The target, the bacterial ribonuclease VapC: MTIFVDTGAWYGVADTSDRHHAAASRFYLAEAAPGRFVTSDLVMAEAWTLIASHLGRPAAVRFWETLRDARIPVLPVEATDIEAAWHIAQGFPDQDFSFTDCTSFALMERLGVTEAFAFDRHFLVYRYGANRQRAFRRRPS

The starting design, a 74-residue minibinder: MKIEDMSEEDIKEKIIEYIEKGKDKKALRFIMKVMKSEQFKKLKEENSKFGYQLTFEAGMLLIQYYDEEMRKEQ

Predicted structure:
Amino acid sequence: MTIFVDTGAWYGVADTSDRHHAAASRFYLAEAAPGRFVTSDLVMAEAWTLIASHLGRPAAVRFWETLRDARIPVLPVEATDIEAAWHIAQGFPDQDFSFTDCTSFALMERLGVTEAFAFDRHFLVYRYGANRQRAFRRRPS
Amino acid sequence: MKIEDMSEEDIKEKIIEYIEKGKDKKALRFIMKVMKSEQFKKLKEENSKFGYQLTFEAGMLLIQYYDEEMRKEQ
């Protein structure tokens, strides 16, 4: 089963001082395999920017190299995903979903990816499908 | 325990034990030592995912150790 990786998960693995670092490392060592993890270009951009800001540009470049070496698919967010993300944001006016969150939800729905490696509670709160009866599975659980 | 006597699970648990104790440099050194061993050759031949997992973890730990140069600046 393919797992979509969120910004907080990338950051947690990359920054040894992050409160999620040990949990993120444990999950990666247990679950990582070729083709198992995917992310989006928007998530990658957000993670790279956050790493550069907090740890410096050389660290962000090494993060990028690591993703390339591991052959992590960086999926393009398409115009249809951005349109769907708009409707997601409108449907949850009481949630502080970021632009990136909304595009991640849209992309995951379009591709049939139901599991996310994330720490943000937004991946627990979002609902989709008929009568909003479907939820993503946030890992590690 | 000697590396040649460690299972895949033994190796992963030792890595995580170092990380949980905040000893990420020791975790990295251990991974590098494992990757040079004959035991690693046997284990990744039995399960190619194991080689992938260790290589990735080493890469992620290097993000911070490479960044040590930046902490020494100013």

The site was a mostly helical face of VapC. The binder's first helix lay against target Ala22, Ser25, Arg26 and Leu29. Its fourth helix crossed a largely hydrophobic patch including target Trp10, Val13, Tyr28 and Phe63, bordered by polar Thr16 and Arg62.

All structures and binding changes here were computed, and none was checked by experiment. Each mutant was built from, and compared with, the best design so far.

## Mutant 1: Phe56Trp/Met60Gln

Phe56Trp/Met60Gln was predicted to diminish binding sharply. Both original residues anchored the fourth helix, Phe56 against target Tyr28, Thr66 and Ala70, and Met60 against Trp10, Val13, Phe63 and Thr66. The mutant could not be placed reliably, so extra bulk and buried polarity are only plausible explanations.

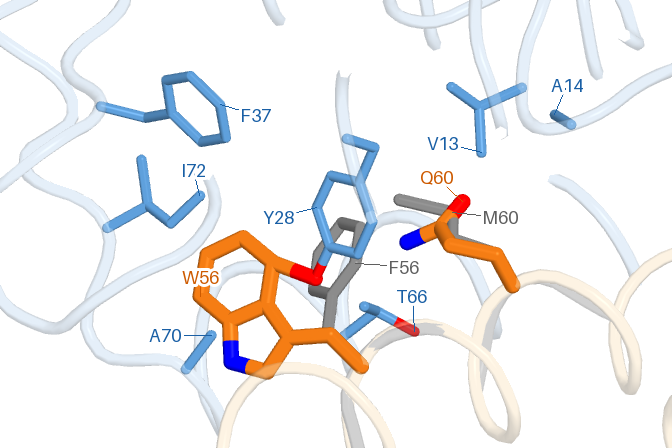
Phe56Trp/Met60Gln near target Val13, Tyr28 and Thr66, with old side chains gray, new ones orange and target residues blue. Each close-up shows one of several predicted models, with close polar atoms joined by dashes; the text goes by what most predictions agree on, which may be fewer bonds.

## Mutant 2: Ile16Met

Ile16Met, in the first helix, was predicted to boost binding and was carried forward. Methionine kept isoleucine's contacts with target Ser25, Arg26 and Leu29 and added Ala22. Its longer, flexible chain probably followed the target helix more closely.

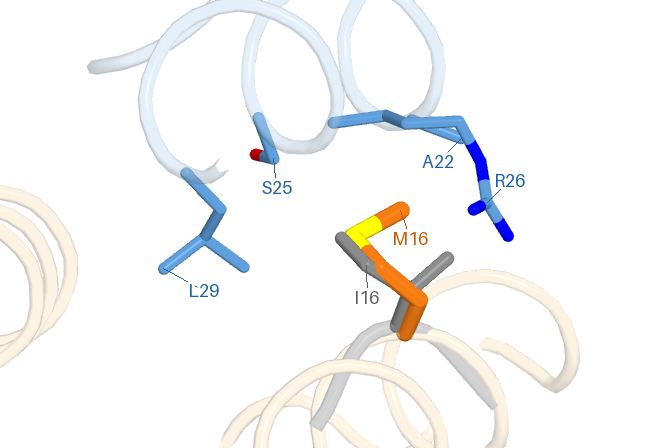
Ile16Met beside target Ala22, Ser25, Arg26 and Leu29.

## Mutant 3: Glu20Trp/Gln53Val

The Glu20Trp/Gln53Val mutant was predicted to bind far worse. Tryptophan only grazed target Arg26, where glutamate had formed a salt bridge. Valine touched target Leu29 and Ala32 but could not replace glutamine's hydrogen bonds to their backbone. Either loss could have been costly.

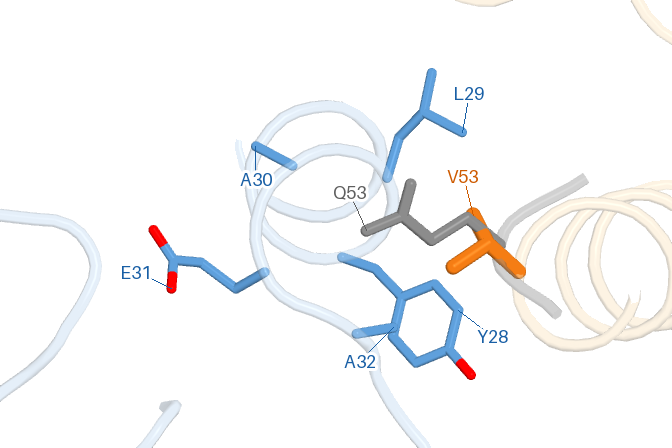
Gln53Val with target residues Tyr28 through Ala32.

## Mutant 4: Met16Tyr

With Met16Tyr, the design was predicted to bind worse. Tyrosine still met target Arg26 and Leu29 but lost Ala22 and Ser25, suggesting that a rigid ring fitted this surface less well. Binder Lys12 also lost its hydrogen bond to the target backbone.

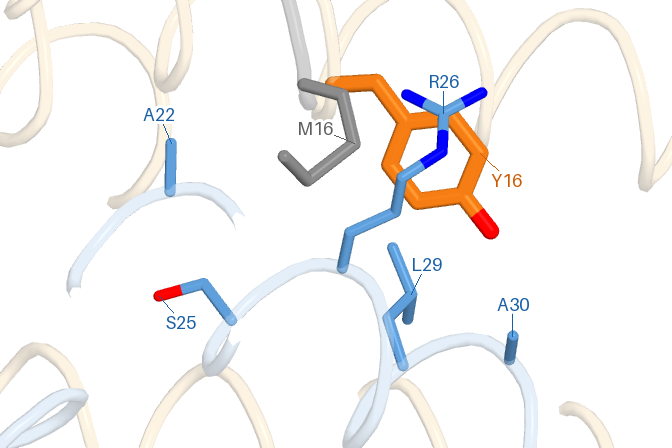
Met16Tyr alongside target Ala22, Ser25, Arg26 and Leu29.

## Mutant 5: Tyr52Phe/Gln64Lys

Tyr52Phe/Gln64Lys was predicted to diminish binding greatly. Phenylalanine preserved the ring's packing but lacked the hydroxyl that bonded to the backbone of target Ala70. Further along the fourth helix, lysine hydrogen-bonded to target Thr16 and Ser17 but gave up Leu55 and the Thr16 backbone. The two effects could not be separated.

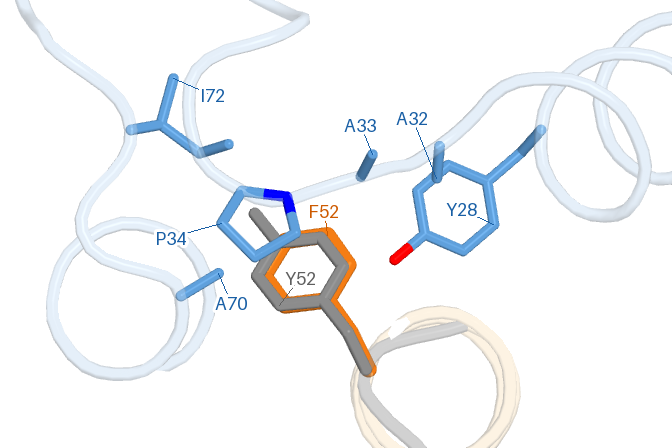
Tyr52Phe among target Ala32, Ala33, Pro34 and Ala70.

## Mutant 6: Met16Glu/Tyr66Trp

Worse binding was predicted for Met16Glu/Tyr66Trp. Of methionine's partners, glutamate retained only target Arg26, while tryptophan rested against target Arg62 just as tyrosine had. The lost packing at binder position 16 seemed the likelier cause.

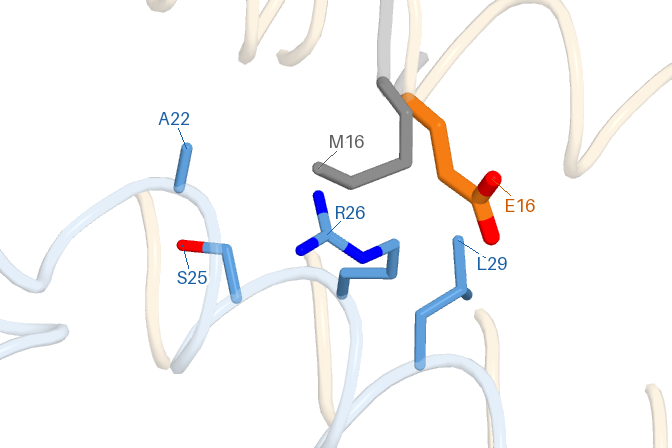
Met16Glu with target Ala22, Ser25, Arg26 and Leu29.

## Mutant 7: Tyr66Leu

Tyr66Leu was predicted to leave binding about the same and was not kept. Leucine took over tyrosine's contact with target Arg62, so this spot late in the fourth helix apparently did not need a ring.

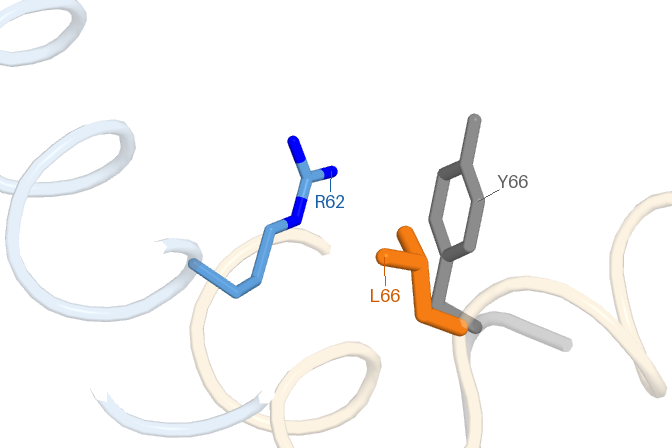
Tyr66Leu next to target Arg62.

## Mutant 8: Gly59Glu/Ile63Leu

Gly59Glu/Ile63Leu was predicted to bind better and became the best design so far. Glutamate laid a side chain against target Thr66, where glycine had made a backbone hydrogen bond, but sat near the like charge of Asp69. Leucine kept isoleucine's contacts with target Ala14, Arg62 and Phe63 while losing Ala59. These contacts did not clearly explain the gain.

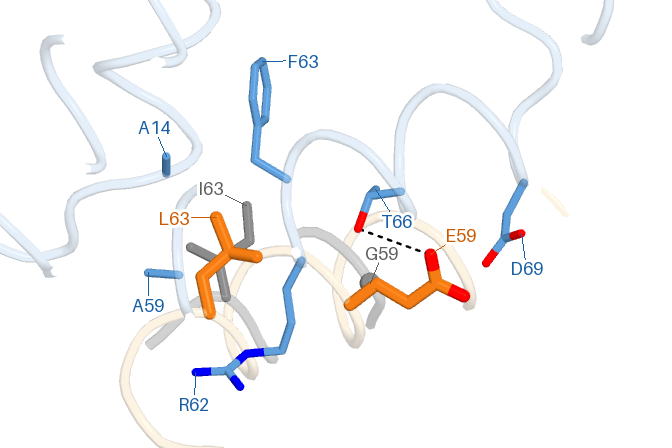
Gly59Glu/Ile63Leu near target Ala14, Arg62, Phe63, Thr66 and Asp69.

## Mutant 9: Glu13Asp/Glu59Asn

Predicted binding hardly moved with Glu13Asp/Glu59Asn, and neither swap was retained. The shorter aspartate lost the salt bridge to target Arg26, while asparagine stayed on target Thr66 without the like charge near Asp69. The effects may have been small, or may have cancelled.

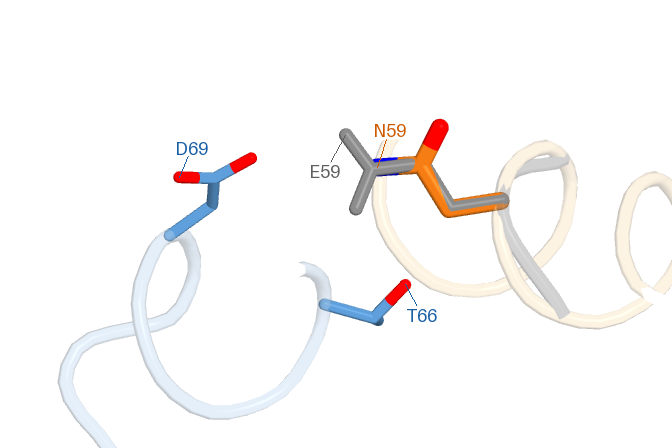
Glu59Asn beside target Thr66 and Asp69.

## Mutant 10: Lys21Asn/Glu57Leu

Lys21Asn/Glu57Leu was predicted to bind about equally well and was set aside. Binder position 21 had no lasting target contact in either form. Leucine, though more hydrophobic, simply touched target Leu29 as glutamate had.

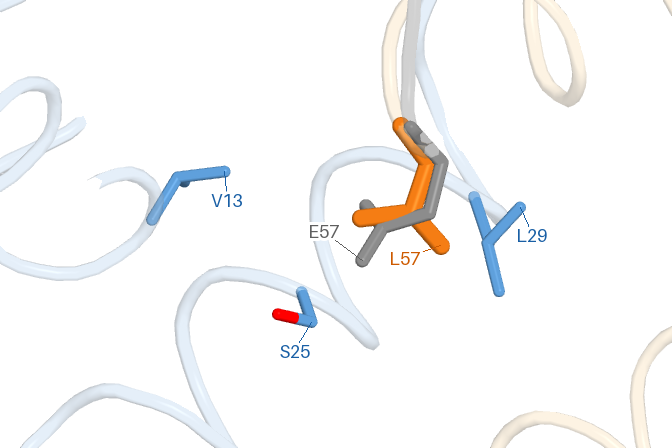
Glu57Leu near target Val13, Ser25 and Leu29.

## Mutant 11: Met16Phe/Leu63Ile

Together, Met16Phe/Leu63Ile were predicted to diminish binding severely. Phenylalanine held only target Arg26, and binder Lys12 and Gln53 lost their hydrogen bonds to the backbone of target Leu29. Isoleucine kept leucine's contacts and regained target Ala59. The ring looked more suspect, though the reversion may have contributed.

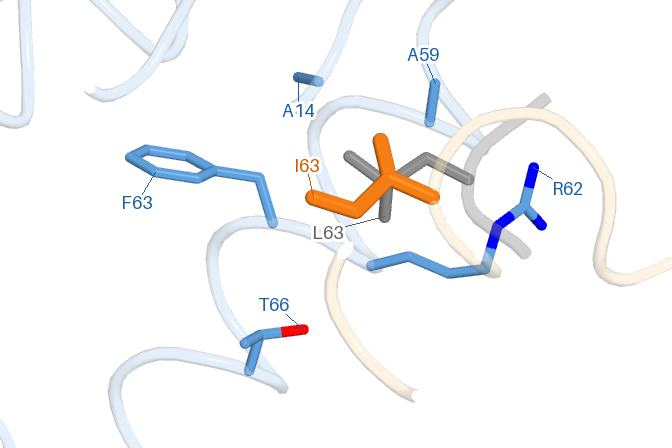
Leu63Ile among target Ala14, Ala59, Arg62 and Phe63.

## Mutant 12: Tyr66Phe

No real change in binding was predicted for Tyr66Phe, so tyrosine stayed. Both rings leaned on target Arg62, suggesting that the hydroxyl added little.

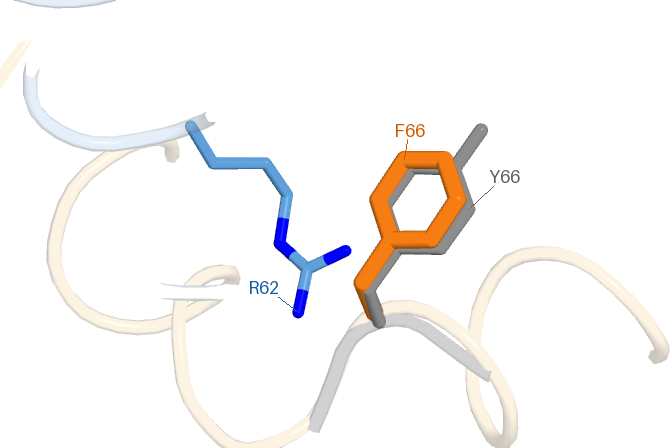
Tyr66Phe beside target Arg62.

## Mutant 13: Glu57Ile/Leu62Lys

Glu57Ile/Leu62Lys was predicted to boost binding, and both swaps were adopted. Isoleucine reached target Ser25 and Tyr28 as well as Leu29, which neither glutamate nor leucine had managed, and neighbouring binder Phe56 gained target Val13 and Leu67. Lysine made no stable contact where leucine had brushed target Arg62. Broader packing was the likely benefit, although neither swap was tested alone.

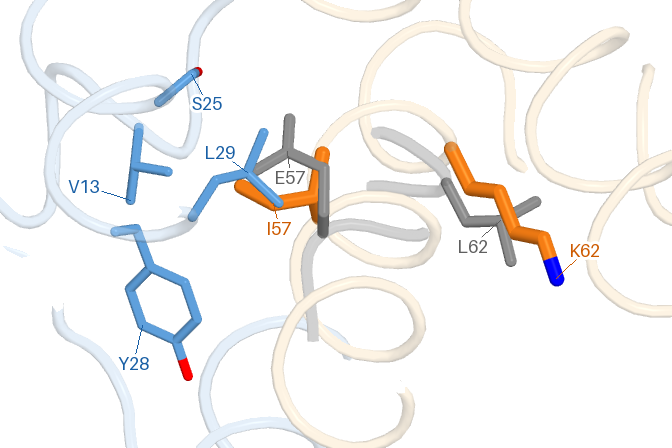
Glu57Ile/Leu62Lys with target Val13, Ser25, Tyr28 and Leu29.

## Mutant 14: Tyr66His/Met70Ser

Tyr66His/Met70Ser left predicted binding essentially unchanged and went no further. Histidine only skimmed target Arg62, tyrosine's packing partner, and binder position 70 had no consistent contact before or after. Both positions seemed peripheral.

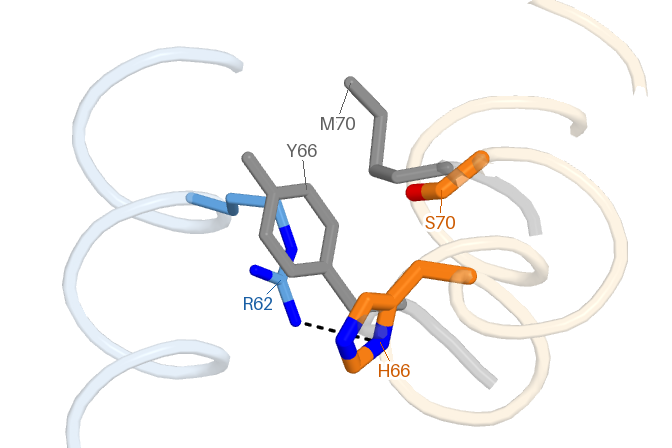
Tyr66His/Met70Ser with target Arg62.

## Mutant 15: Glu20Gln/Leu54Phe

The design carrying Glu20Gln/Leu54Phe was predicted to bind worse. Glutamine reduced the salt bridge with target Arg26 to a hydrogen bond, and phenylalanine lost leucine's faint contact with target Leu29. As in mutant 3, the missing negative charge may have mattered, though both mutants carried a second swap.

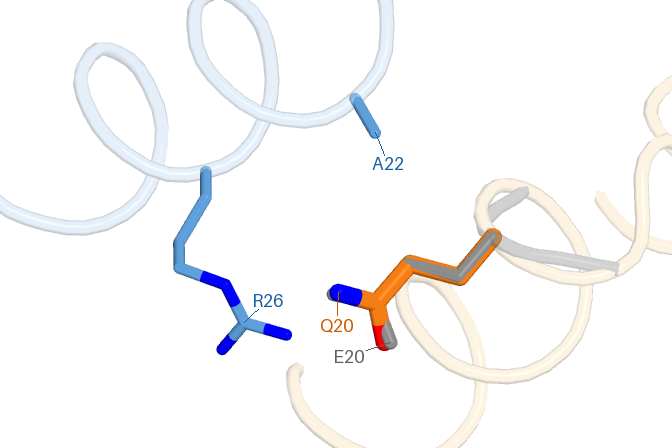
Glu20Gln near target Ala22 and Arg26.

## Mutant 16: Met16Glu/Gln64Leu

Far worse binding was predicted for Met16Glu/Gln64Leu. Glutamate again kept only target Arg26, which lost its salt bridge to binder Glu13. Leucine still touched target Thr16 but lost Leu55, along with glutamine's hydrogen bonds to Ala14, Asp15 and Thr16. Both swaps plausibly hurt.

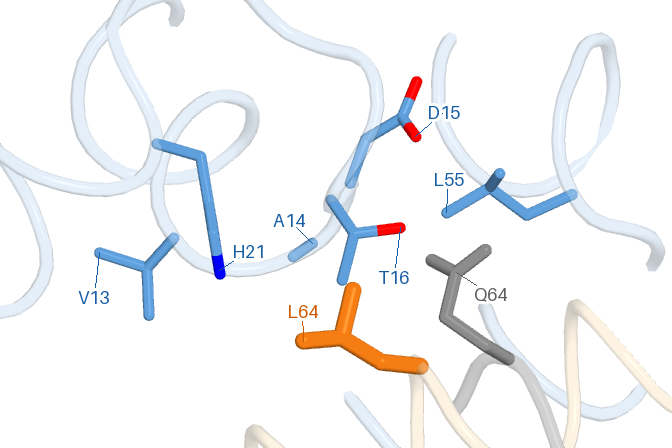
Gln64Leu among target Ala14, Asp15, Thr16 and Leu55.

## Mutant 17: Asp24Asn/Gln64His

Asp24Asn/Gln64His was predicted to make little difference to binding and was not adopted. In the second helix, asparagine stayed against target Thr16 without aspartate's hydrogen bond. Histidine bonded to the backbone of target Ala14 and Thr16 and, unlike lysine or leucine, kept Leu55. That may be why it could stand in for glutamine.

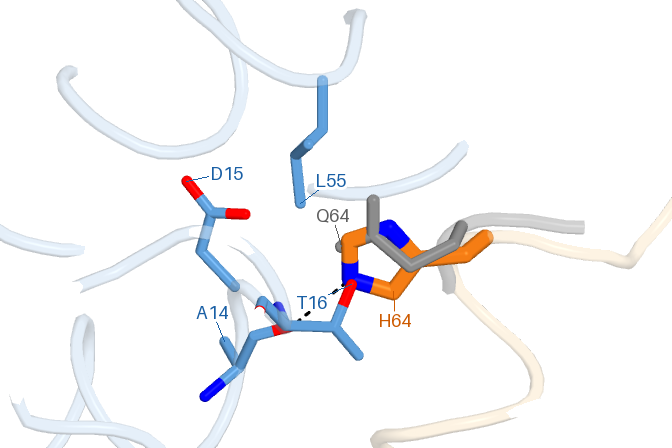
Gln64His beside target Ala14, Asp15, Thr16 and Leu55.

## Mutant 18: Glu13Arg/Glu59Asp

Binding was predicted to hold about level with Glu13Arg/Glu59Asp, which was not kept. Arginine lost the salt bridge to target Arg26. Aspartate stayed on target Thr66 but lost the bridge Glu59 had by then formed with Arg62, and sat near target Asp69. Neither bridge appeared essential.

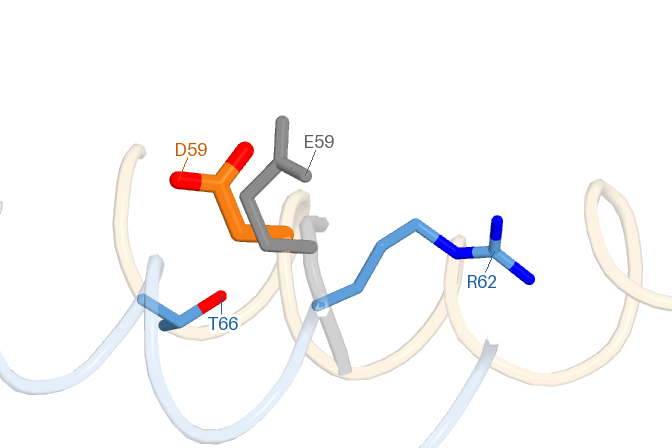
Glu59Asp near target Arg62 and Thr66.

## What the predictions favor

The best design overall was mutant 13: MKIEDMSEEDIKEKIMEYIEKGKDKKALRFIMKVMKSEQFKKLKEENSKFGYQLTFIAEMLKLQYYDEEMRKEQ

It carried Ile16Met/Glu57Ile/Gly59Glu/Leu62Lys/Ile63Leu and was predicted to bind far better than the start, with a confidently modelled interface.

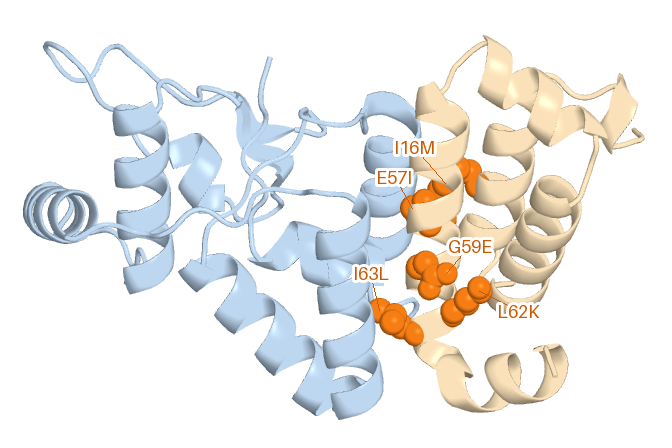
The final complex, with the target pale blue, the binder pale orange and side chains that differ from the start as orange spheres.

On the binder's first helix, the predictions favored a flexible hydrophobic residue at position 16, where methionine spanned target Ala22 to Leu29 and gave the only gain traced to a single swap. They also appeared to favor an acid at position 20, facing target Arg26.

On the fourth helix, they favored a hydrophobic core of Phe56, Ile57, Met60 and Leu63, flanked by side chains that both pack and hydrogen-bond to the target backbone: Tyr52 and Gln53 at one end, and glutamine or histidine at position 64 at the other. Much of this evidence came from paired swaps. Binder positions 13, 21, 59, 66 and 70 tolerated the changes tried.

The predictions argued against rings or an acid at binder position 16, and against combining extra bulk at 56 with polarity at 60. Less directly, they disfavored losing the charge at 20, removing the hydrogen-bonding groups at 52 and 53, and placing lysine or leucine at 64.